# Reading an antibody interface with ferrous iron transport protein A

The starting design is an antibody Fv that sits across strands, loops and helices of bacterial ferrous iron transport protein A, using both chains. Every structure and binding outcome here is computed, with no measurements behind it.

Target: MNRLTNVKAGKRAVLVSIDGGRCAEMRLAEMGFLPGVEIQVINNSGIGPLTVNIKGTKMALGHGLARKILVKEEQQCLK

Starting design: VH: QVQLKESGPGILQPSQTLSLTCSFSGFSLSEDVGGVSWIRQPSGKGLEWLAHIYVEDDKYYNPSLKSRLKISKDTSNNQVFLKITSVDTADTATYYCVQGALGYWGQGTSVTVSS VL: DIVLTQSPGSLAVSLGQRATISCRASESLVRLGFKYMHWYQQKPGQPPKLLIYRASWSLSGIPDRFSGSGSRTDFTLTINPVEADDVATYYCQQDYNYPYTFGAGTKLEIK

Here is the predicted structure of the unmutated complex.
């Protein structure tokens, strides 16, 4: 399990939970960050906003919100 | 590489204040926003959550002990503290500090309140 | 306070068989699709170890024979097949509401 901010660009991950309180949970849920959703990380410099793709929607996600998202990286190359 | 270590007095007398320190490495509260909890376990018994603190200083307490509990932190030194006032023998337990959502536990510190 | 009722309190299982541990919550632990239920393993003299996060997610390094399922108020930890290393006490825990609470534990033994 990893924070979204630690997922390298080009990787995909499945959203497991949001950790950072009820307000952060609701705010991120309204943006489409729900359990089991696949997140593709497009850009991650490590210190600024992430660019991600969720169900075909590309968005910028601030580092402060992104670090509250816990994910499990998909092991797609193990098929 | 995440490590947590609890320290405390070992033995207290009733009515004293129990002071516990959690020292940790491999993460900081500013980077790992899940915070730190304190949990206790009397010998041979179950687990009881006591308190949680977040980096933004939001604090939550078990209501059954709330008037006796104070949690605080020192972010720059990677420490979290718990005080329990007016202890009695029911407070005898192993005390653990636990890193937020990822569930890394310290080894625990044994505290005995003897009459 | 949310009460978590584990059953059975103890069980004895032959090596290679399936063990099933139940945790029932006094109210639903689901919010916005998130399941606020976790499973821990504790061996004597050791701190608890997180096995299953958010009802069904195994942590890195946890054998595939551990799995979690369930929703709302009824949750299950399954160990299949049981191995000698699995002798321990298992706890469920909720972080849906404060105070966070644990089940009373289920002690697993080998027949």
């Amino acid at each position: 399990m990893n924070r979204l901010t630690n997922v390298k660009a080009g990787k995909r991950a499945v959203l497991v939970s949001i950790d950072g309180g009820r307000c952060a949970e609701m705010r991120l849920a309204e943006m489409g960050f729900l359990p089991g959703v696949e997140i593709q990380v497009i850009n991650n410099s490590g210190i600024g906003p992430l660019t991600v793709n969720i169900k075909g929607t590309k968005m910028a996600l601030g580092h402060g919100l992104a670090r509250k998202i816990l994910v499990k990286e998909e092991q797609q190359c193990l098929k | 590489q995440v490590q947590l270590k609890e320290s405390g007095p070992g033995i207290l007398q009733p009515s004293q204040t129990l002071s516990l320190t959690c020292s940790f490495s491999g993460f900081s509260l500013s980077e790992d926003v899940g915070g730190v909890s304190w949990i206790r376990q009397p010998s041979g018994k179950g687990l009881e959550w006591l308190a949680h603190i977040y980096v933004e200083d939001d604090k939550y307490y078990n209501p059954s002990l709330k008037s006796r509990l104070k949690i605080s932190k020192d972010t720059s030194n990677n420490q979290v503290f718990l005080k329990i006032t007016s202890v009695d023998t029911a407070d005898t337990a192993t005390y653990y500090c636990v890193q937020g959502a990822l569930g890394y536990w310290g080894q625990g510190t044994s505290v005995t309140v003897s009459s | 306070d949310i009460v978590l009722t584990q059953s059975p309190g103890s069980l004895a299982v032959s090596l290679g068989q399936r063990a099933t541990i139940s945790c029932r919550a006094s109210e639903s632990l689901v919010r916005l699709g998130f399941k606020y239920m976790h499973w821990y393993q504790q061996k004597p003299g050791q701190p608890p170890k997180l096995l299953i996060y958010r009802a069904s997610w195994s942590l890195s390094g946890i054998p595939d024979r551990f799995s979690g399922s369930g929703s709302r108020t009824d949750f299950t930890l399954t160990i299949n097949p049981v191995e000698a290393d699995d002798v321990a006490t298992y706890y469920c825990q909720q972080d849906y509401n404060y105070p966070y609470t644990f089940g009373a534990g289920t002690k697993l033994e080998i027949k």

H: and L: mark the binder's heavy and light chains, and unprefixed residues are the target's. Numbering is sequential along each chain, not by an antibody scheme.

L:F34 lies against L15, S17, I18, E25, L34 and P35, while L:Y53, L:R54 and L:W57 cover the strand surface around V16. L:R31 and L:Y36 make polar contacts with E25. On the heavy side, H:D32 pairs with R3, H:V33 rests on R67 and K68, and CDR-H3 meets M1 and D19. Each step is compared with the reference, the best design so far.

## Step 1: H:V33P + L:G33P

Should these substitutions be adopted, the target is predicted to be held far more weakly. H:V33 leans on R67 and K68, and L:G33 grazes P35. The variant has no reliable pose, so contacts cannot explain the loss, though proline may force unsuitable backbone shapes on the loops. The start remains the reference.

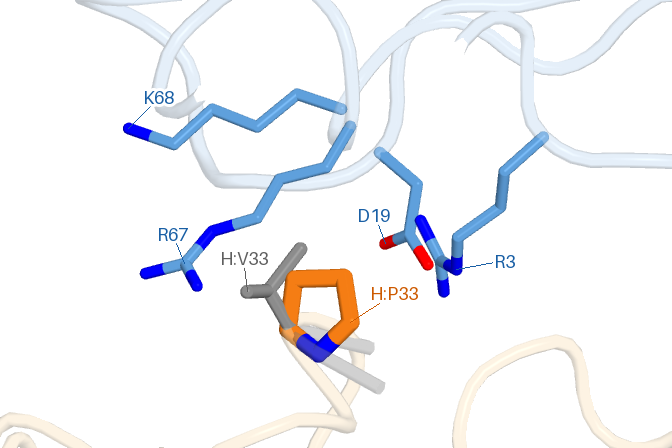
H:V33P laid onto the reference pose, with the old side chain gray, the new one orange, and target R3, D19, R67 and K68 blue. In every panel, a dashed line is a polar contact in that particular model; the text counts only contacts that most of the models share.

## Step 2: H:G34N + L:R31N + L:Y36W

This trio within the binding region strongly disfavors modelled binding and is dropped. It removes both polar partners of E25: the L:R31 salt bridge and the L:Y36 hydrogen bond. H:G34 only brushes R3 and D19. A poorly satisfied carboxylate is a plausible cause, but the variant cannot be placed with confidence.

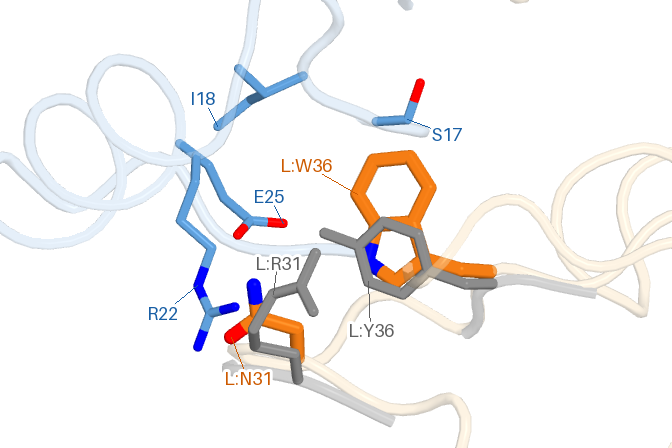
L:Y36W and L:R31N laid onto the reference pose, near S17, I18, R22 and E25.

## Step 3: H:V33L + L:F34V + L:S58I

This set probably impairs binding, by a large computed margin, and is discarded. H:V33 contacts R67 and K68, whereas L:S58 hardly reaches K72. No dependable pose emerges, but valine seems too short to span the six target residues that L:F34 covers.

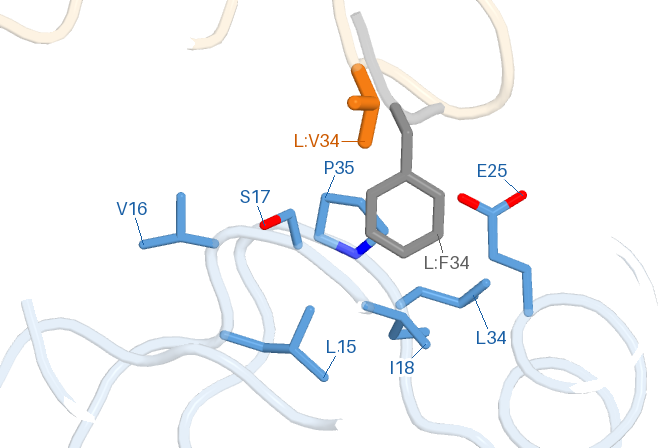
L:F34V among target L15, S17, I18, E25, L34 and P35.

## Step 4: L:F34T + L:Y53S + L:W57Y

Note on this combination: predicted binding goes down sharply, so the reference stands. Besides L:F34, it shrinks L:Y53, which covers M1, V16, S17 and L70, and L:W57, which covers V14, V16 and K72. The new placement is uncertain, but losing so much aromatic surface presumably leaves these patches poorly covered.

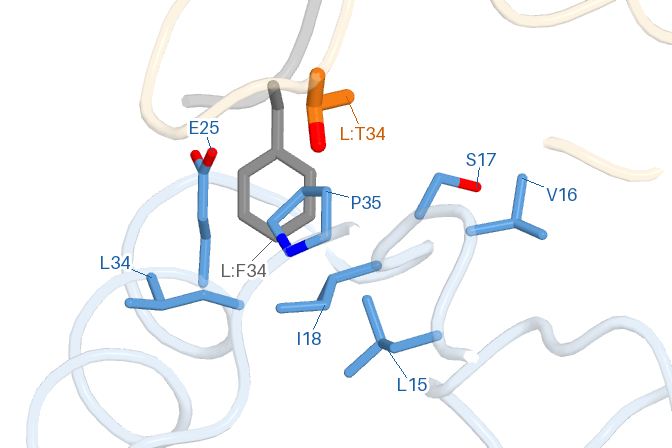
L:F34T beside target L15, S17, I18, E25, L34 and P35.

## Step 5: H:L102D + L:Y53F

With this pair adopted, the target is expected to be held about equally tightly. H:D102 gives up the leucine's contact with M1 and only skims R3 and L70. L:F53 keeps M1 and V16 but loses L70 and the S17 hydrogen bond. Elsewhere, L:Y36 gains packing against E25 and H:S30 loses its bond to R67. The tyrosine hydroxyl looks dispensable here, but the pair is not carried forward.

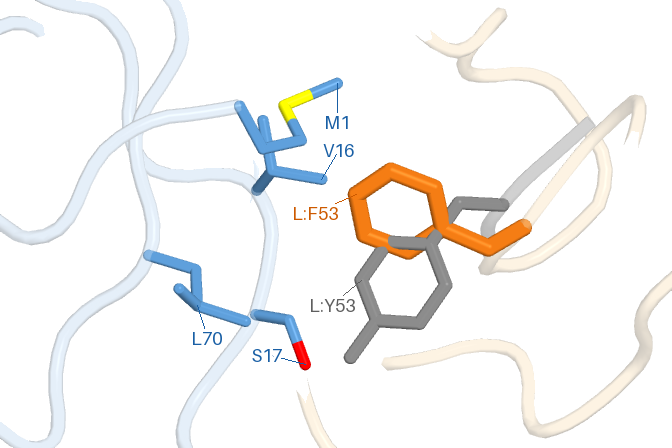
L:Y53F with M1, V16, S17 and L70.

## Step 6: H:G34L + L:Y36K

These substitutions in CDR-H1 and CDR-L1 favor predicted binding, and both enter the reference. Where glycine offers almost nothing, H:L34 reaches R3, D19, R67 and K68, taking over the last two from H:V33. Leucine can lie along the hydrocarbon stems of arginine and lysine, which may be why it suits so charged a patch.

L:K36 turns the hydrogen bond with E25 into a salt bridge. In addition, H:E56 pairs with K68, H:Y54 meets G20, and H:D32 gains a backbone hydrogen bond to R3. Either substitution, or both, could account for the gain.

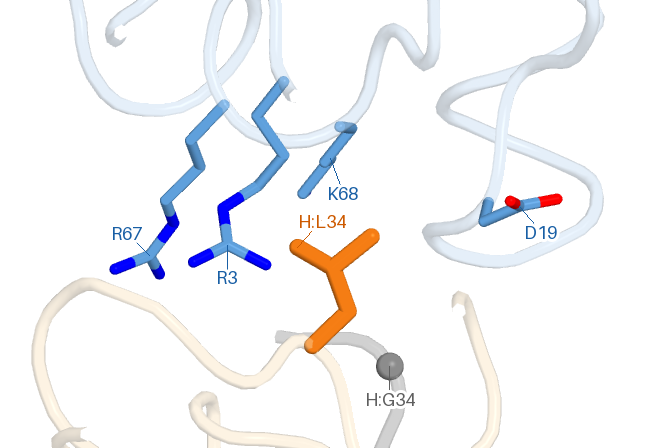
H:G34L with R3, D19, R67 and K68.

## Step 7: H:V33S + L:F34W + L:Y53H

This trio probably impairs binding severely, according to the prediction, and is set aside. H:V33 now only grazes R3, but L:F34 retains its broad contact, and L:Y53 both covers the strands and hydrogen-bonds to D19. Tryptophan may fit the phenylalanine site poorly and histidine may be too polar, though there is no trustworthy pose to check.

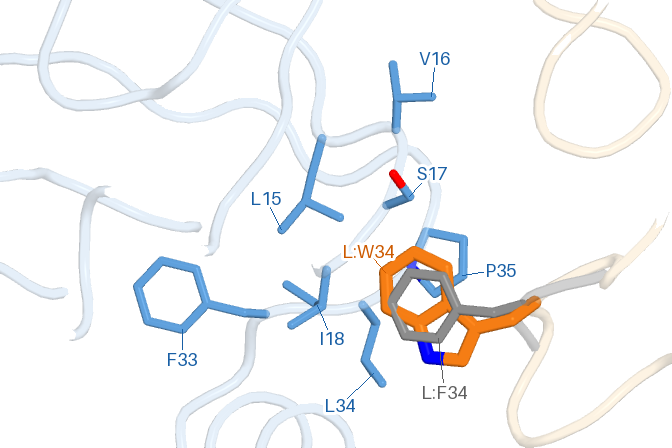
L:F34W near target L15, S17, I18, F33, L34 and P35.

## Step 8: H:Y54E + L:R54S + L:Y96D

Note on these three: computed binding goes up, and all join the reference. L:D96 makes a backbone hydrogen bond to R22, which the tyrosine scarcely reaches, and H:Q99 gains a hydrogen bond to D19.

Much is lost, however. H:E54 largely withdraws from G20 and G21, and L:S54 gives up the arginine's hydrogen bond to S17 and salt bridge with D19. D19 also loses H:L34 and L:Y53, and L:L59 leaves M1. The contacts alone do not explain the gain. A more negative binder may suit a site bearing R3, R22, R67 and K68.

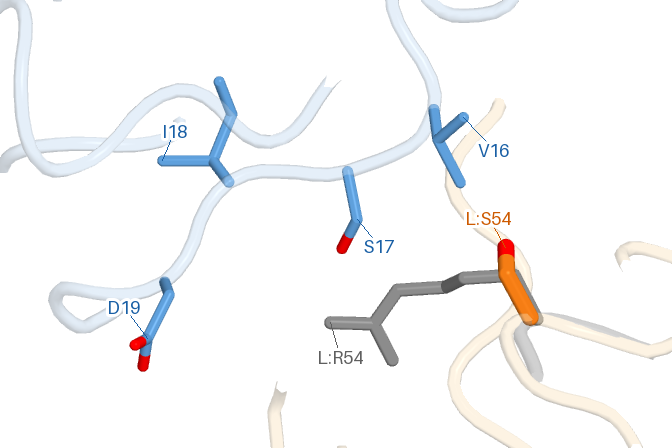
L:R54S with V16, S17, I18 and D19.

## Step 9: H:A101V + L:Y53L

Should this pair be adopted, the modelled hold on the target becomes far weaker, so it is left out. H:V101 trades packing against D19 for a backbone hydrogen bond, and L:L53 adds S17 and L70 to the tyrosine's M1 and V16. Despite these and other gains, three polar links disappear: H:E56 to K68, H:Q99 to D19 and L:N97 to R22. Their loss may outweigh the new contacts.

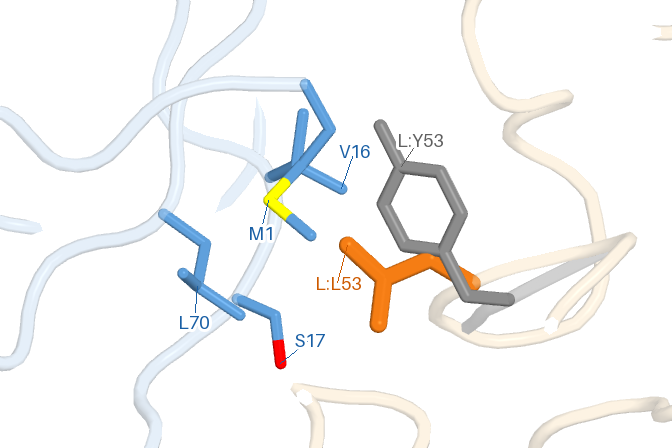
L:Y53L with M1, V16, S17 and L70.

## Step 10: H:L34V + H:A101L

Within the heavy-chain loops, this pair strongly disfavors predicted binding and is not kept. H:V34 still touches R3, R67 and K68, and H:L101 stays against D19 while adding a backbone hydrogen bond. Yet H:Q99 again loses D19, while L:L32 leaves E25 and L:W57 leaves V14. A side chain larger than H:A101 may disturb the arrangement around D19, although neither enlargement is tested alone.

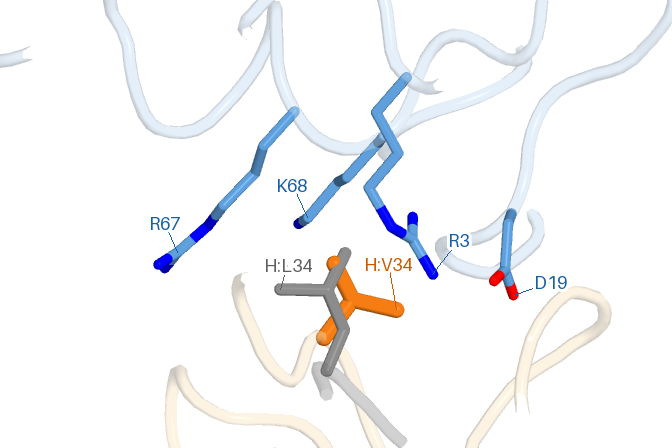
H:L34V with R3, D19, R67 and K68.

## Step 11: L:K36Y + L:S54R

This double reversion probably impairs binding, with a large predicted drop, and the reference holds. It removes the lysine that pairs with E25 and restores a bulky cation where serine just brushes V16. No pose is convincing. Both residues are accommodated in the starting design, so their effect may depend on the surrounding substitutions.

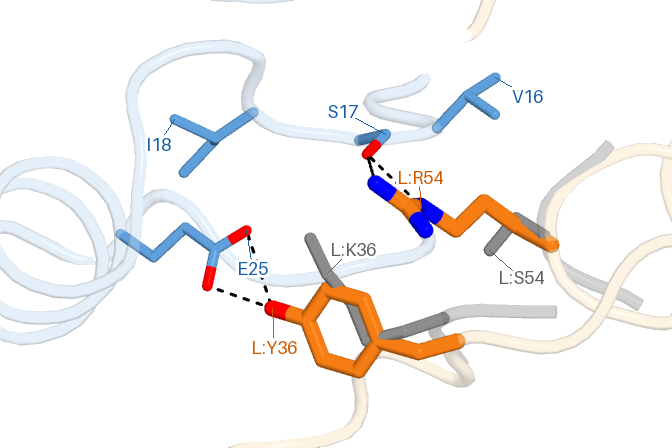
L:S54R and L:K36Y with V16, S17, I18 and E25.

## Step 12: H:D32T + L:F34I

Note on this pair: expected binding falls steeply, and neither is retained. H:D32 has only a slight contact with R3, and threonine makes no lasting one. L:I34 keeps S17, I18, E25 and P35 but misses target L15 and L34, suggesting that it lacks the ring's reach. New hydrogen bonds form from H:A101 to D19 and L:Y53 to S17, while H:Q99 loses D19 and L:W57 loses V14.

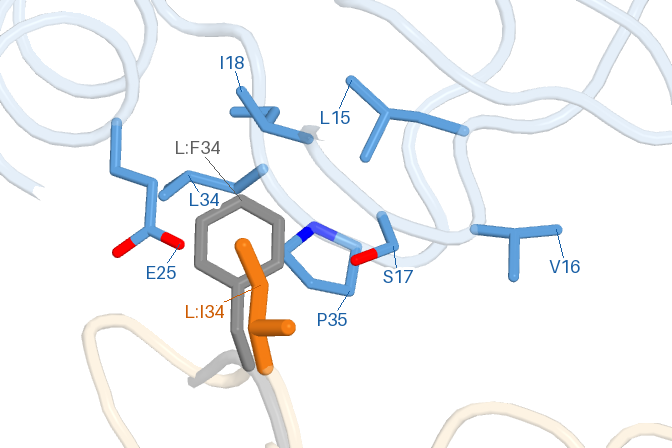
L:F34I among target L15, S17, I18, E25, L34 and P35.

## Step 13: H:Q99T + L:G33L + L:F34L

If these go in, the target is predicted to be held more weakly, so the reference is unchanged. H:T99 loses the D19 hydrogen bond, and L:L34 retains only S17, E25 and P35. The L:W57 contact with V14 and the L:N97 bond to R22 also go. Partial compensation may come from L:L33, which covers target L34 and P35, and from new salt bridges joining L:R31 to E25 and L:D96 to R22.

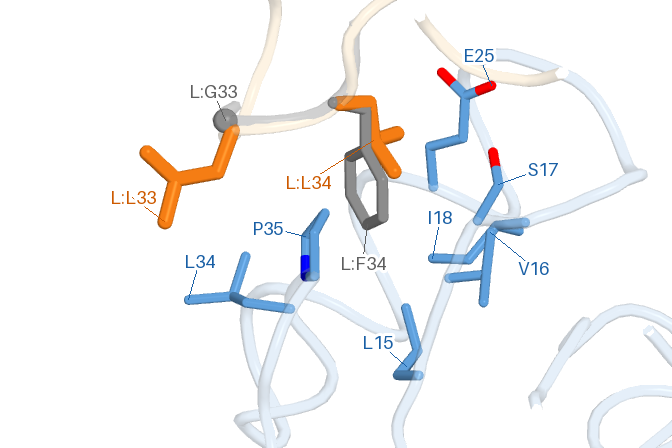
L:F34L and L:G33L near target L15, S17, I18, E25, L34 and P35.

## Step 14: L:R31H + L:F34S + L:W57F

This set within the light-chain loops heavily disfavors computed binding and is rejected. L:H31 touches R22 and E25 and removes an arginine from beside the like-charged R22. However, L:S34 barely reaches the patch that phenylalanine covers, L:F57 keeps V16 but loses V14 and K72, and L:N97 lets go of R22. The lost packing likely outweighs any electrostatic relief.

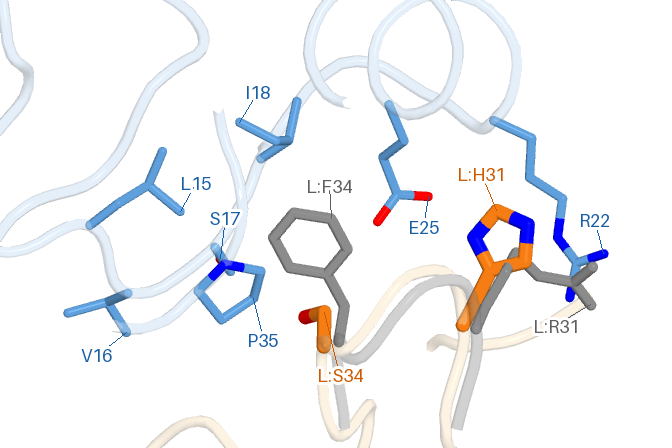
L:F34S and L:R31H with L15, S17, I18, R22, E25 and P35.

## Step 15: L:L59Q + L:D96Y

This pair probably improves binding, by the prediction, and both are carried forward. L:Q59 just reaches M1, where leucine has no stable contact, and neighboring L:S60 gains a hydrogen bond to the M1 backbone. The restored L:Y96 keeps the backbone bond to R22, so that bond does not need aspartate. H:E54 settles against G20 and L:R31 pairs with E25, while L:L32 leaves E25 and M26. The benefit may therefore be largely indirect.

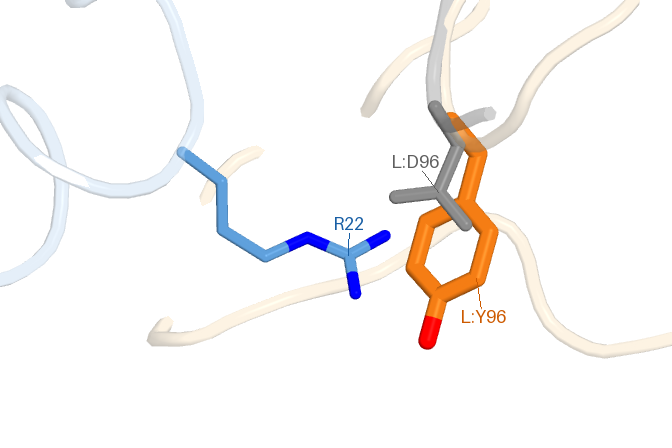
L:D96Y beside R22.

## The resulting design

The best design overall comes from step 15 and is predicted to bind far better than the start, with a confidently modelled interface. It carries H:G34L + H:Y54E + L:Y36K + L:R54S + L:L59Q.

Final design: VH: QVQLKESGPGILQPSQTLSLTCSFSGFSLSEDVLGVSWIRQPSGKGLEWLAHIEVEDDKYYNPSLKSRLKISKDTSNNQVFLKITSVDTADTATYYCVQGALGYWGQGTSVTVSS VL: DIVLTQSPGSLAVSLGQRATISCRASESLVRLGFKKMHWYQQKPGQPPKLLIYSASWSQSGIPDRFSGSGSRTDFTLTINPVEADDVATYYCQQDYNYPYTFGAGTKLEIK

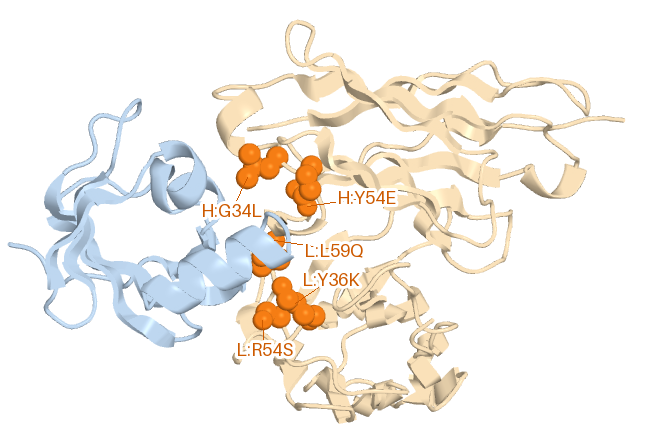
The whole final complex, with the target pale blue, the binder pale orange and side chains that differ from the start as orange spheres.

## What this target wants

The predictions favor aromatic cover from the light chain: phenylalanine at L:34 reaching target L15, I18, L34 and P35, tryptophan at L:57 over V14, V16 and K72, and tyrosine or phenylalanine at L:53 near M1. On the heavy chain, they favor leucine at H:34 against R3, R67 and K68, and a small alanine at H:101 beside D19.

Around that packing, they favor matched polar partners: L:K36 and L:R31 for E25, H:E56 for K68, H:Q99 for D19, and L:N97 and the L:96 backbone for R22.

They argue against replacing L:F34, shrinking L:W57, enlarging H:A101, stripping E25 of its partners, or putting prolines at H:33 and L:33. Every step changes several residues at once, so these single-position preferences remain inferences.